The target was a putative 3-methyladenine DNA glycosylase from bacteria.

Target sequence: MAKPADGFVLGQEFFDRDTVTIARELLGKVLVREIDGTRLWGRLVEVEAYLGPDDLAAHSRGGRRTPRTEVMFGAPGHAYVYFTYGMHWCLNFVTREEGVPQAVLVRALEPGPGVGRCGGPGLVTRALSIDRALNGVRLQPPDLYVIDDGAPRQRVFVTPRIGVQGTGRWEKRHLRFCVDSPYLSRRLKKA

Starting minibinder sequence: MSKFDKMSPKVRLEVFEFFLKNYKKGLKEQGEEFTPETYKAFLDHFENNKDELLELYLLEKAKQ

In silico complex, binder last:
């Protein structure tokens, strides 16, 4: 076992910053889910930034503030968990100061010991048992949090986001951030 | 070719129908209608995520 508990937890101040900066810095950090005293974890390898209210791909586009999106408008460093088509959940970290509805979507992890495949946002939430119950929770121990365990930072690759077709100029914005890893949800194209 | 595209037609149809049925059930539970617009949204989502959905399907079948 690497010792993710020996690192330090990323507090609210980490998430109260520019969303793109946060997305880049999240790569290589460790997402921890604790269930009944058992810690499940994985290393962040792929995330996407959503830059509402202007971002047409964001749930908060146009400043839409509904019961579903209310969490996005709240304090940074909270989870936003929503149900997608099919039968799977997506985990997002709320960013920026209260009132600014931006977030980082977790798309893939390098799984820790005993954790199943995490090569997609639905696989992540399935592997870490993340569902509606965690929507709106503060990202802190014991339930769900992010740790910096001192792992060396890897080169960051930036591409367009996956599945945001029909959003005009936003579908081409390079807001998917990843490291070169076999655990990505979609391979990086060769240069 | 994606991993999903390499599956037999039978398996591809099973995965598609599994998630389509769950999508329709979810719409009904939320009081929403299944329309050409919501079907198109499902199709776009499925196409963009088919390898992940295949894997989720296989994991669900293994529990049974």
């Amino acid at each position: 076992m690497a010792k993710p508990a020996d690192g330090f937890v990323l507090g609210q101040e980490f998430f109260d910053r520019d969303t793109v900066t946060i997305a880049r810095e999240l790569l290589g950090k460790v997402l921890v889910r604790e269930i009944d005293g058992t810690r499940l974890w994985g290393r962040l390898v792929e995330v996407e930034a959503y830059l509402g209210p202007d971002d047409l791909a964001a749930h908060s586009r146009g400043g839409r503030r509904t019961p579903r999106t209310e969490v996005m408008f709240g304090a940074p460093g909270h989870a936003y968990v929503y149900f997608t088509y099919g039968m799977h959940w997506c985990l997002n970290f709320v960013t920026r100061e209260e009132g600014v509805p931006q977030a980082v979507l977790v798309r893939a992890l390098e799984p820790g010991p005993g954790v199943g495949r995490c090569g997609g946002p639905g696989l992540v939430t399935r592997a870490l048992s993340i569902d509606r119950a965690l929507n709106g929770v503060r990202l802190q121990p014991p339930d769900l949090y992010v740790i910096d365990d001192g792992a060396p930072r890897q080169r960051v690759f930036v591409t367009p986001r996956i599945g945001v077709q029909g959003t005009g100029r936003w579908e081409k914005r390079h807001l998917r951030f990843c490291v070169d890893s076999p655990y990505l949800s979609r391979r990086l194209k060769k240069a | 070719m994606s991993k999903f595209d390499k599956m037999s037609p039978k398996v591809r149809l099973e995965v598609f129908e599994f998630f389509l049925k769950n999508y329709k059930k979810g719409l009904k539970e939320q009081g929403e209608e299944f329309t050409p617009e919501t079907y198109k949204a499902f199709l776009d989502h499925f196409e963009n995520n088919k390898d992940e959905l295949l894997e989720l399907y296989l994991l669900e079948k293994a529990k049974q």

All structures and outcomes below were computed by structure prediction, and none was measured in a binding experiment.

Round 1 made two substitutions in the starting binder: Y to H at position 23, in helix 1, and H to Y at position 45, in helix 2. Both original residues rested against target Y85. The resulting design was expected to be a stronger binder and became the running best. H23 stayed against Y85 and added a hydrogen bond to its backbone. Y45 spread across target T84, Y85, M87 and H88, hydrogen bonding to H88. Each ring now combined packing with a polar contact, which probably explained the gain, though the credit could not be divided between them.

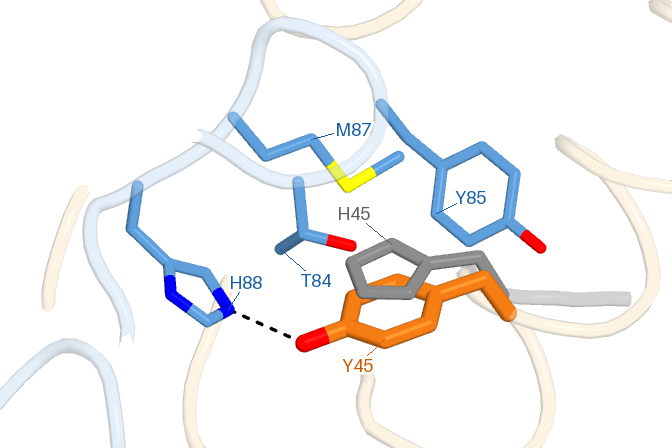
H to Y at binder position 45 beside target T84, Y85, M87 and H88, with the old side chain gray, the new one orange and the target's residues blue. Each close-up shows one of several predicted models, with close polar atoms joined by dashes; the discussion ignores those that don't recur across predictions.

Round 2 changed N to H at position 48 and E to D at position 52, both in helix 2. N48 lay against target G163 and hydrogen bonded to Q165 and, through a backbone contact, to R186. E52 lay against target G120 and L123 and hydrogen bonded to the backbone of G122 and L123. The pair was predicted to be very harmful and was dropped. H48 preserved the contacts of N48, but D52 gave up those of E52 for a salt bridge with target R186. Elsewhere, binder F46 met target M87. Aspartate may have been too short to cover the surface around G120 and L123, although the histidine could also have contributed.

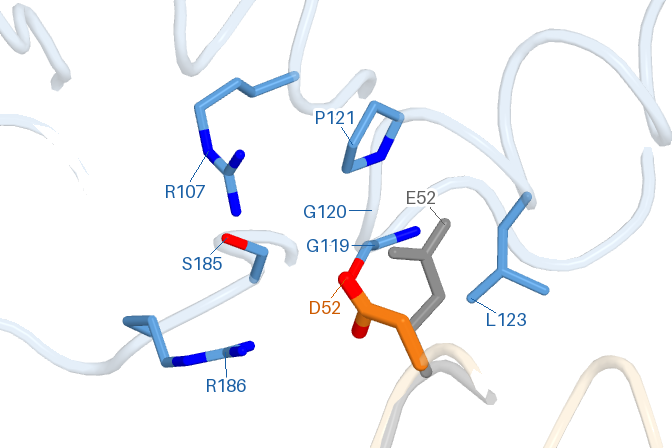
E to D at binder position 52, with target R107, G119, G120, P121, L123, S185 and R186.

Round 3 tried L to F at position 53, where the helix 2 leucine touched target M87. The prediction was for a weaker binder, so the leucine stayed. F53 reached both M87 and H88, and binder N48 gained a hydrogen bond to target R186. These added contacts did not explain the loss; possibly the rigid ring fitted the space less comfortably than leucine.

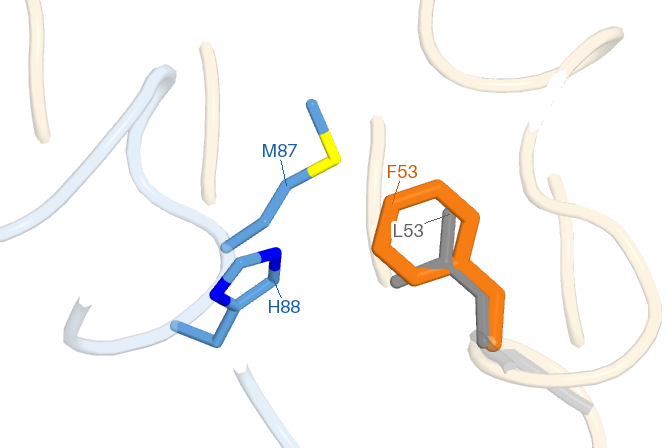
L to F at binder position 53, with target M87 and H88.

Round 4 substituted A to P at position 41, a helix 2 site in contact with target Y85. This was predicted to be harmless but no help, and it was not kept. P41 still touched Y85, while binder N22 and F46 picked up contacts with target G86 and M87, respectively. Proline often disrupts helices, but here its small nonpolar ring apparently served as well as alanine.

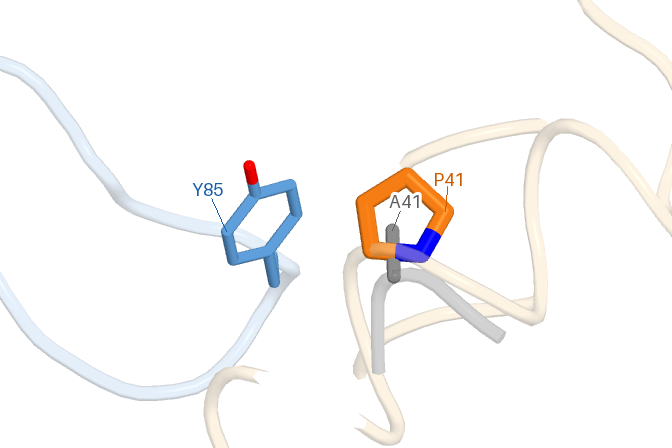
A to P at binder position 41, with target Y85.

Round 5 combined Y to F at position 45 with E to A at position 60. Y45 covered target T84, Y85, M87 and H88 and hydrogen bonded to H88, while E60, farther along helix 2, formed a salt bridge with target R126. Together the substitutions were predicted to be harmful, and both were discarded. F45 covered the same residues but had no hydroxyl for the hydrogen bond, and A60 made no lasting contact. Either missing polar interaction, or both, could have accounted for the decline.

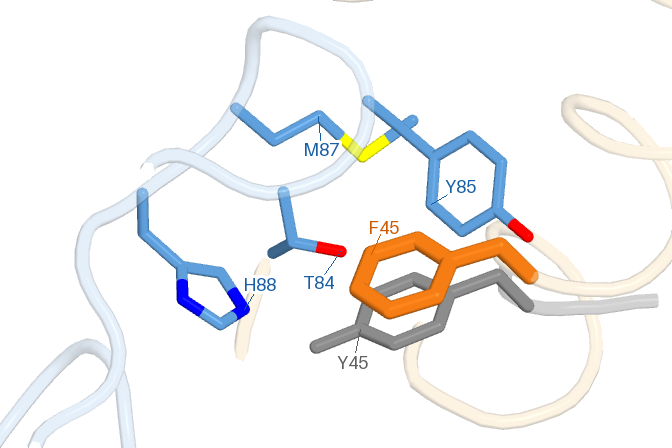
Y to F at binder position 45, with target T84, Y85, M87 and H88.

Round 6 returned to the leucine against target M87, with L to Y at position 53. This design was expected to be a much weaker binder and was set aside. Its placement on the target was too uncertain for contacts to be assigned. Since phenylalanine had also fared poorly, the site probably had little room for an aromatic ring, and the tyrosine hydroxyl may have worsened the fit.

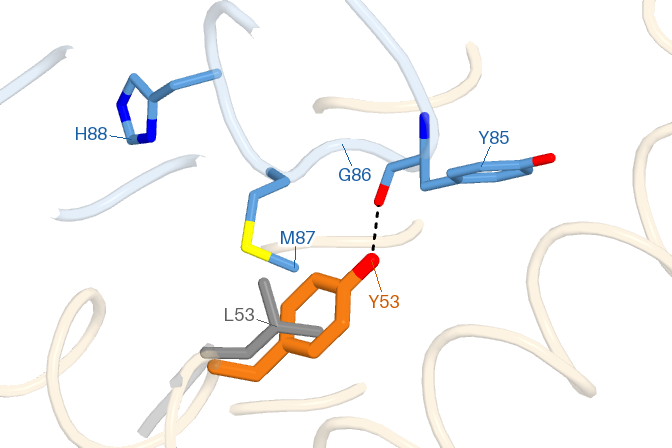
L to Y at binder position 53, with target Y85, G86, M87 and H88.

Round 7 made the substitution E to M at position 52. The glutamate touched target G120 and L123 and accepted hydrogen bonds from the backbone of G122 and L123. The change was predicted to be helpful and joined the running best. M52 lacked those hydrogen bonds but lay across target H88, G120, P121, G122 and L123. A long, flexible, nonpolar side chain seemed to suit this glycine-rich surface, perhaps by covering it without burying a charge. That reading also fitted the poor showing of the design with the short, charged aspartate.

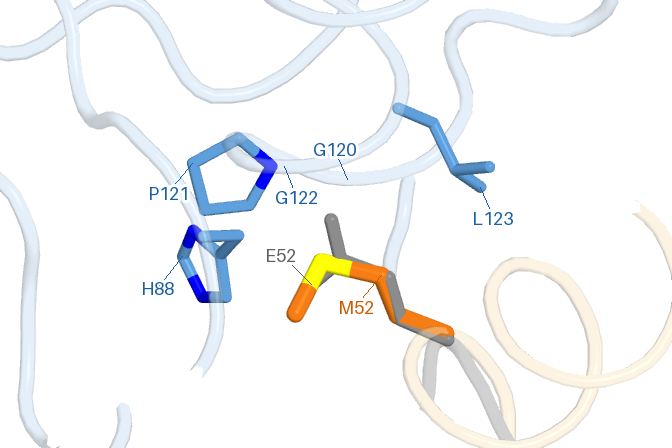
E to M at binder position 52, with target H88, G120, P121, G122 and L123.

Round 8 changed G to H at position 26, in helix 1, where the glycine had no stable contact with the target. A stronger binder was predicted, and the histidine was carried forward. H26 settled against target F83, Y85 and G86. Its ring probably filled unused space beside Y85, and replacing a flexible glycine may also have steadied the helix.

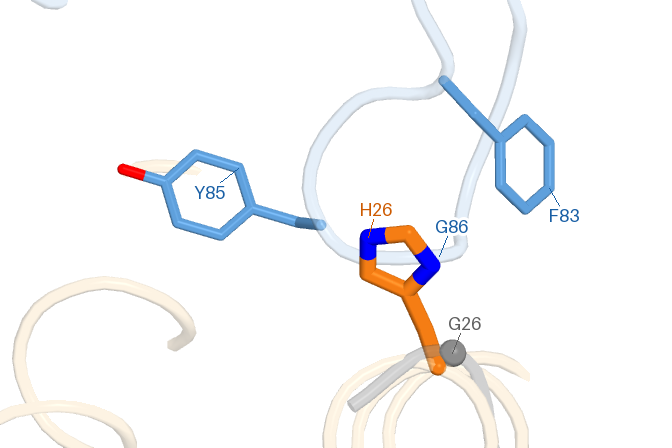
G to H at binder position 26, with target F83, Y85 and G86.

Round 9 paired M to Q at position 7 with A to Q at position 41. M7 sat in a loop without engaging the target, and A41 touched target Y85. The substitutions were predicted to be neutral, leaving the running best as it was. Q7 likewise stayed off the target, and Q41 kept the Y85 contact. With alanine, proline and glutamine all making that contact, position 41 appeared undemanding.

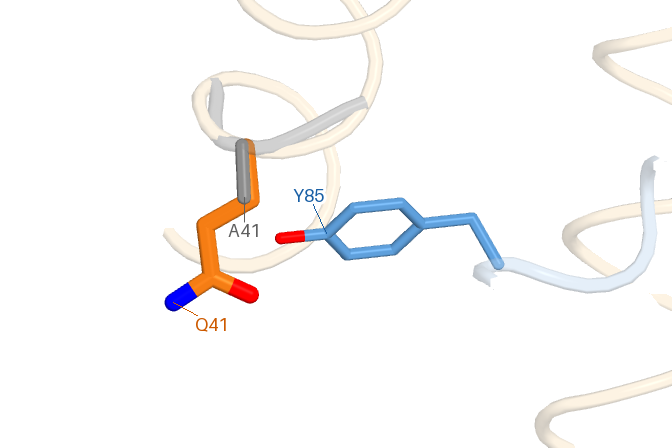
A to Q at binder position 41, with target Y85.

Round 10 tested N to A at position 22, a helix 1 residue that only grazed target G86. The substitution was predicted to be harmless, without benefit, and was not adopted. A22 brushed G86 just as lightly, suggesting that the asparagine's amide contributed little.

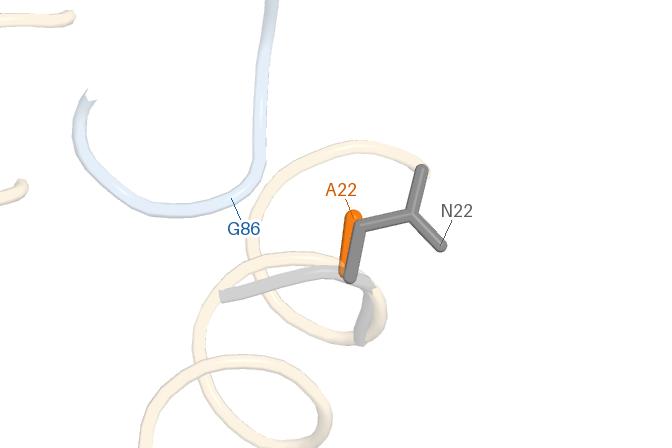
N to A at binder position 22, with target G86.

Round 11 changed H to Y at position 23, H to S at position 26 and Y to F at position 45. All three old rings touched target Y85. H23 also hydrogen bonded to its backbone, H26 reached target F83 and G86, and Y45 covered target T84, M87 and H88, with a hydrogen bond to H88. The combination was predicted to be very harmful, and none of it was kept. Y23 still touched Y85 but lost the hydrogen bond, S26 only skimmed Y85 and G86, and F45 lost both T84 and the bond to H88. Binder A41 also lost contact with Y85. The hold around Y85 seemed to have loosened as a whole, and no single substitution could be blamed.

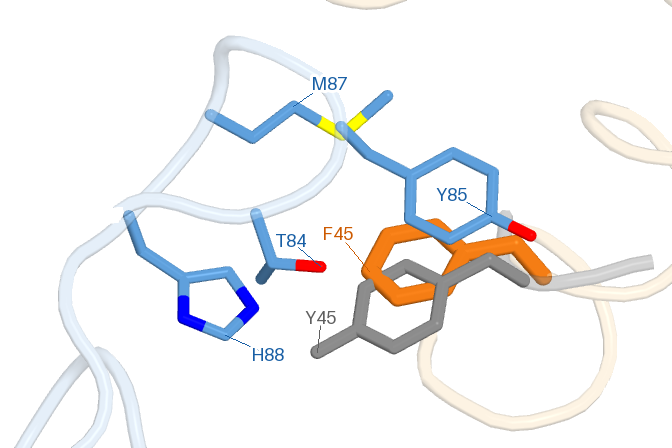
Y to F at binder position 45, with target T84, Y85, M87 and H88.

Round 12 introduced N to D at position 22 and L to Y at position 56. N22 grazed target G86, while L56, in helix 2, nestled against target H88, G122, L123 and R126. The design was expected to be a weaker binder and was not retained. Both new residues touched the same partners as before, so the contacts gave no explanation. Tyrosine may have crowded a site sized for leucine, though a cost from the new charge at position 22 could not be excluded.

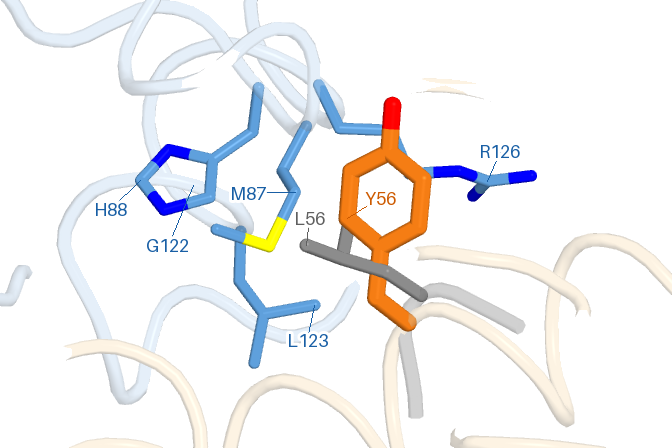
L to Y at binder position 56, with target M87, H88, G122, L123 and R126.

Round 13 made the substitution K to E at position 3, where a loop lysine lay near the similarly charged target R117. The charge reversal was predicted to be neutral and was not carried forward. E3 formed no persistent contact, so removing the possible repulsion brought no salt bridge in its place.

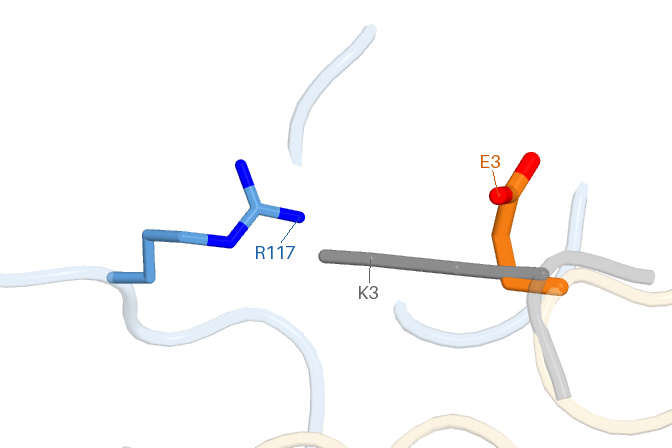
K to E at binder position 3, with target R117.

Round 14 tried K to S at position 3, replacing the same lysine near target R117. Again the change was predicted to be harmless but unproductive, and K3 remained. S3 did not engage the target either. Positive, negative and uncharged residues had fared alike, suggesting that this position was too peripheral to matter much.

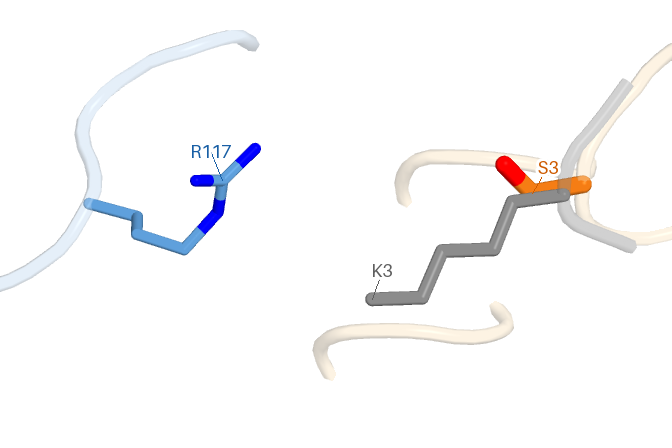
K to S at binder position 3, with target R117.

Round 15 combined V to T at position 15, E to K at position 29 and N to E at position 49. V15 and E29, in helix 1, had no regular contact with the target, and N49, in helix 2, only just reached target R107. The new design was expected to be a stronger binder and became the running best. T15 and K29 remained off the target, while E49 formed a salt bridge with R107. That pairing of opposite charges was the likeliest source of the gain, although it was never tested alone.

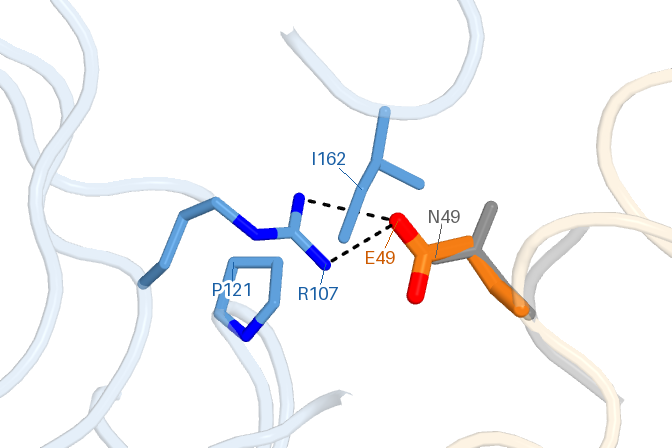
N to E at binder position 49, with target R107, P121 and I162.

The round 15 design was the best overall, carrying T15, H23, H26, K29, Y45, E49 and M52. It was expected to be a much stronger binder than the start, and its interface was predicted with confidence.

Final sequence: MSKFDKMSPKVRLETFEFFLKNHKKHLKKQGEEFTPETYKAFLDYFENEKDMLLELYLLEKAKQ

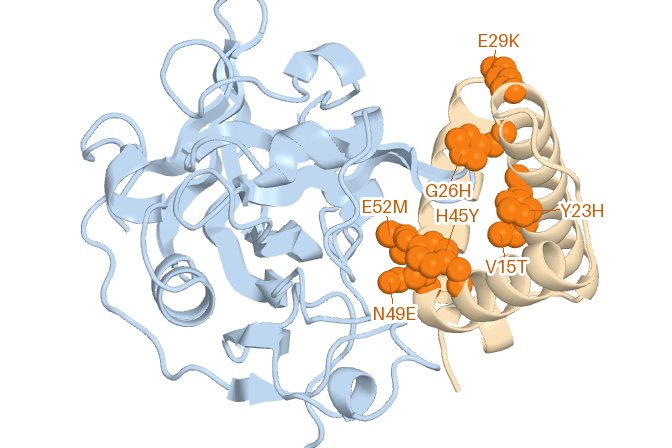
The whole final complex, with the target pale blue, the binder pale orange and the side chains that differ from the start as orange spheres.

The predictions favored a binder that surrounded target T84 to H88 with rings able to pack and, in places, hydrogen bond: H23 bonded to the Y85 backbone, H26 against Y85 and G86, and Y45 bonded to H88. Nonpolar binder residues F19, F42 and L53 covered target M87. Along helix 2, the predictions favored a long nonpolar side chain at position 52, across target G120 to L123, and leucine at position 56. Polar contacts completed the interface, with binder E49 paired to target R107, E55 to R117, and N48 bonded to Q165 and R186. Binder E60 no longer showed its salt bridge to target R126 in the final model, so its value remained uncertain.

Binder positions 3, 7, 22 and 41 offered no predicted gain with the residues tried. The clearest thing to avoid was an aromatic ring at position 53. Designs carrying aspartate at 52, phenylalanine at 45 or tyrosine at 56 were also predicted to be weaker binders, though each of those came with other substitutions.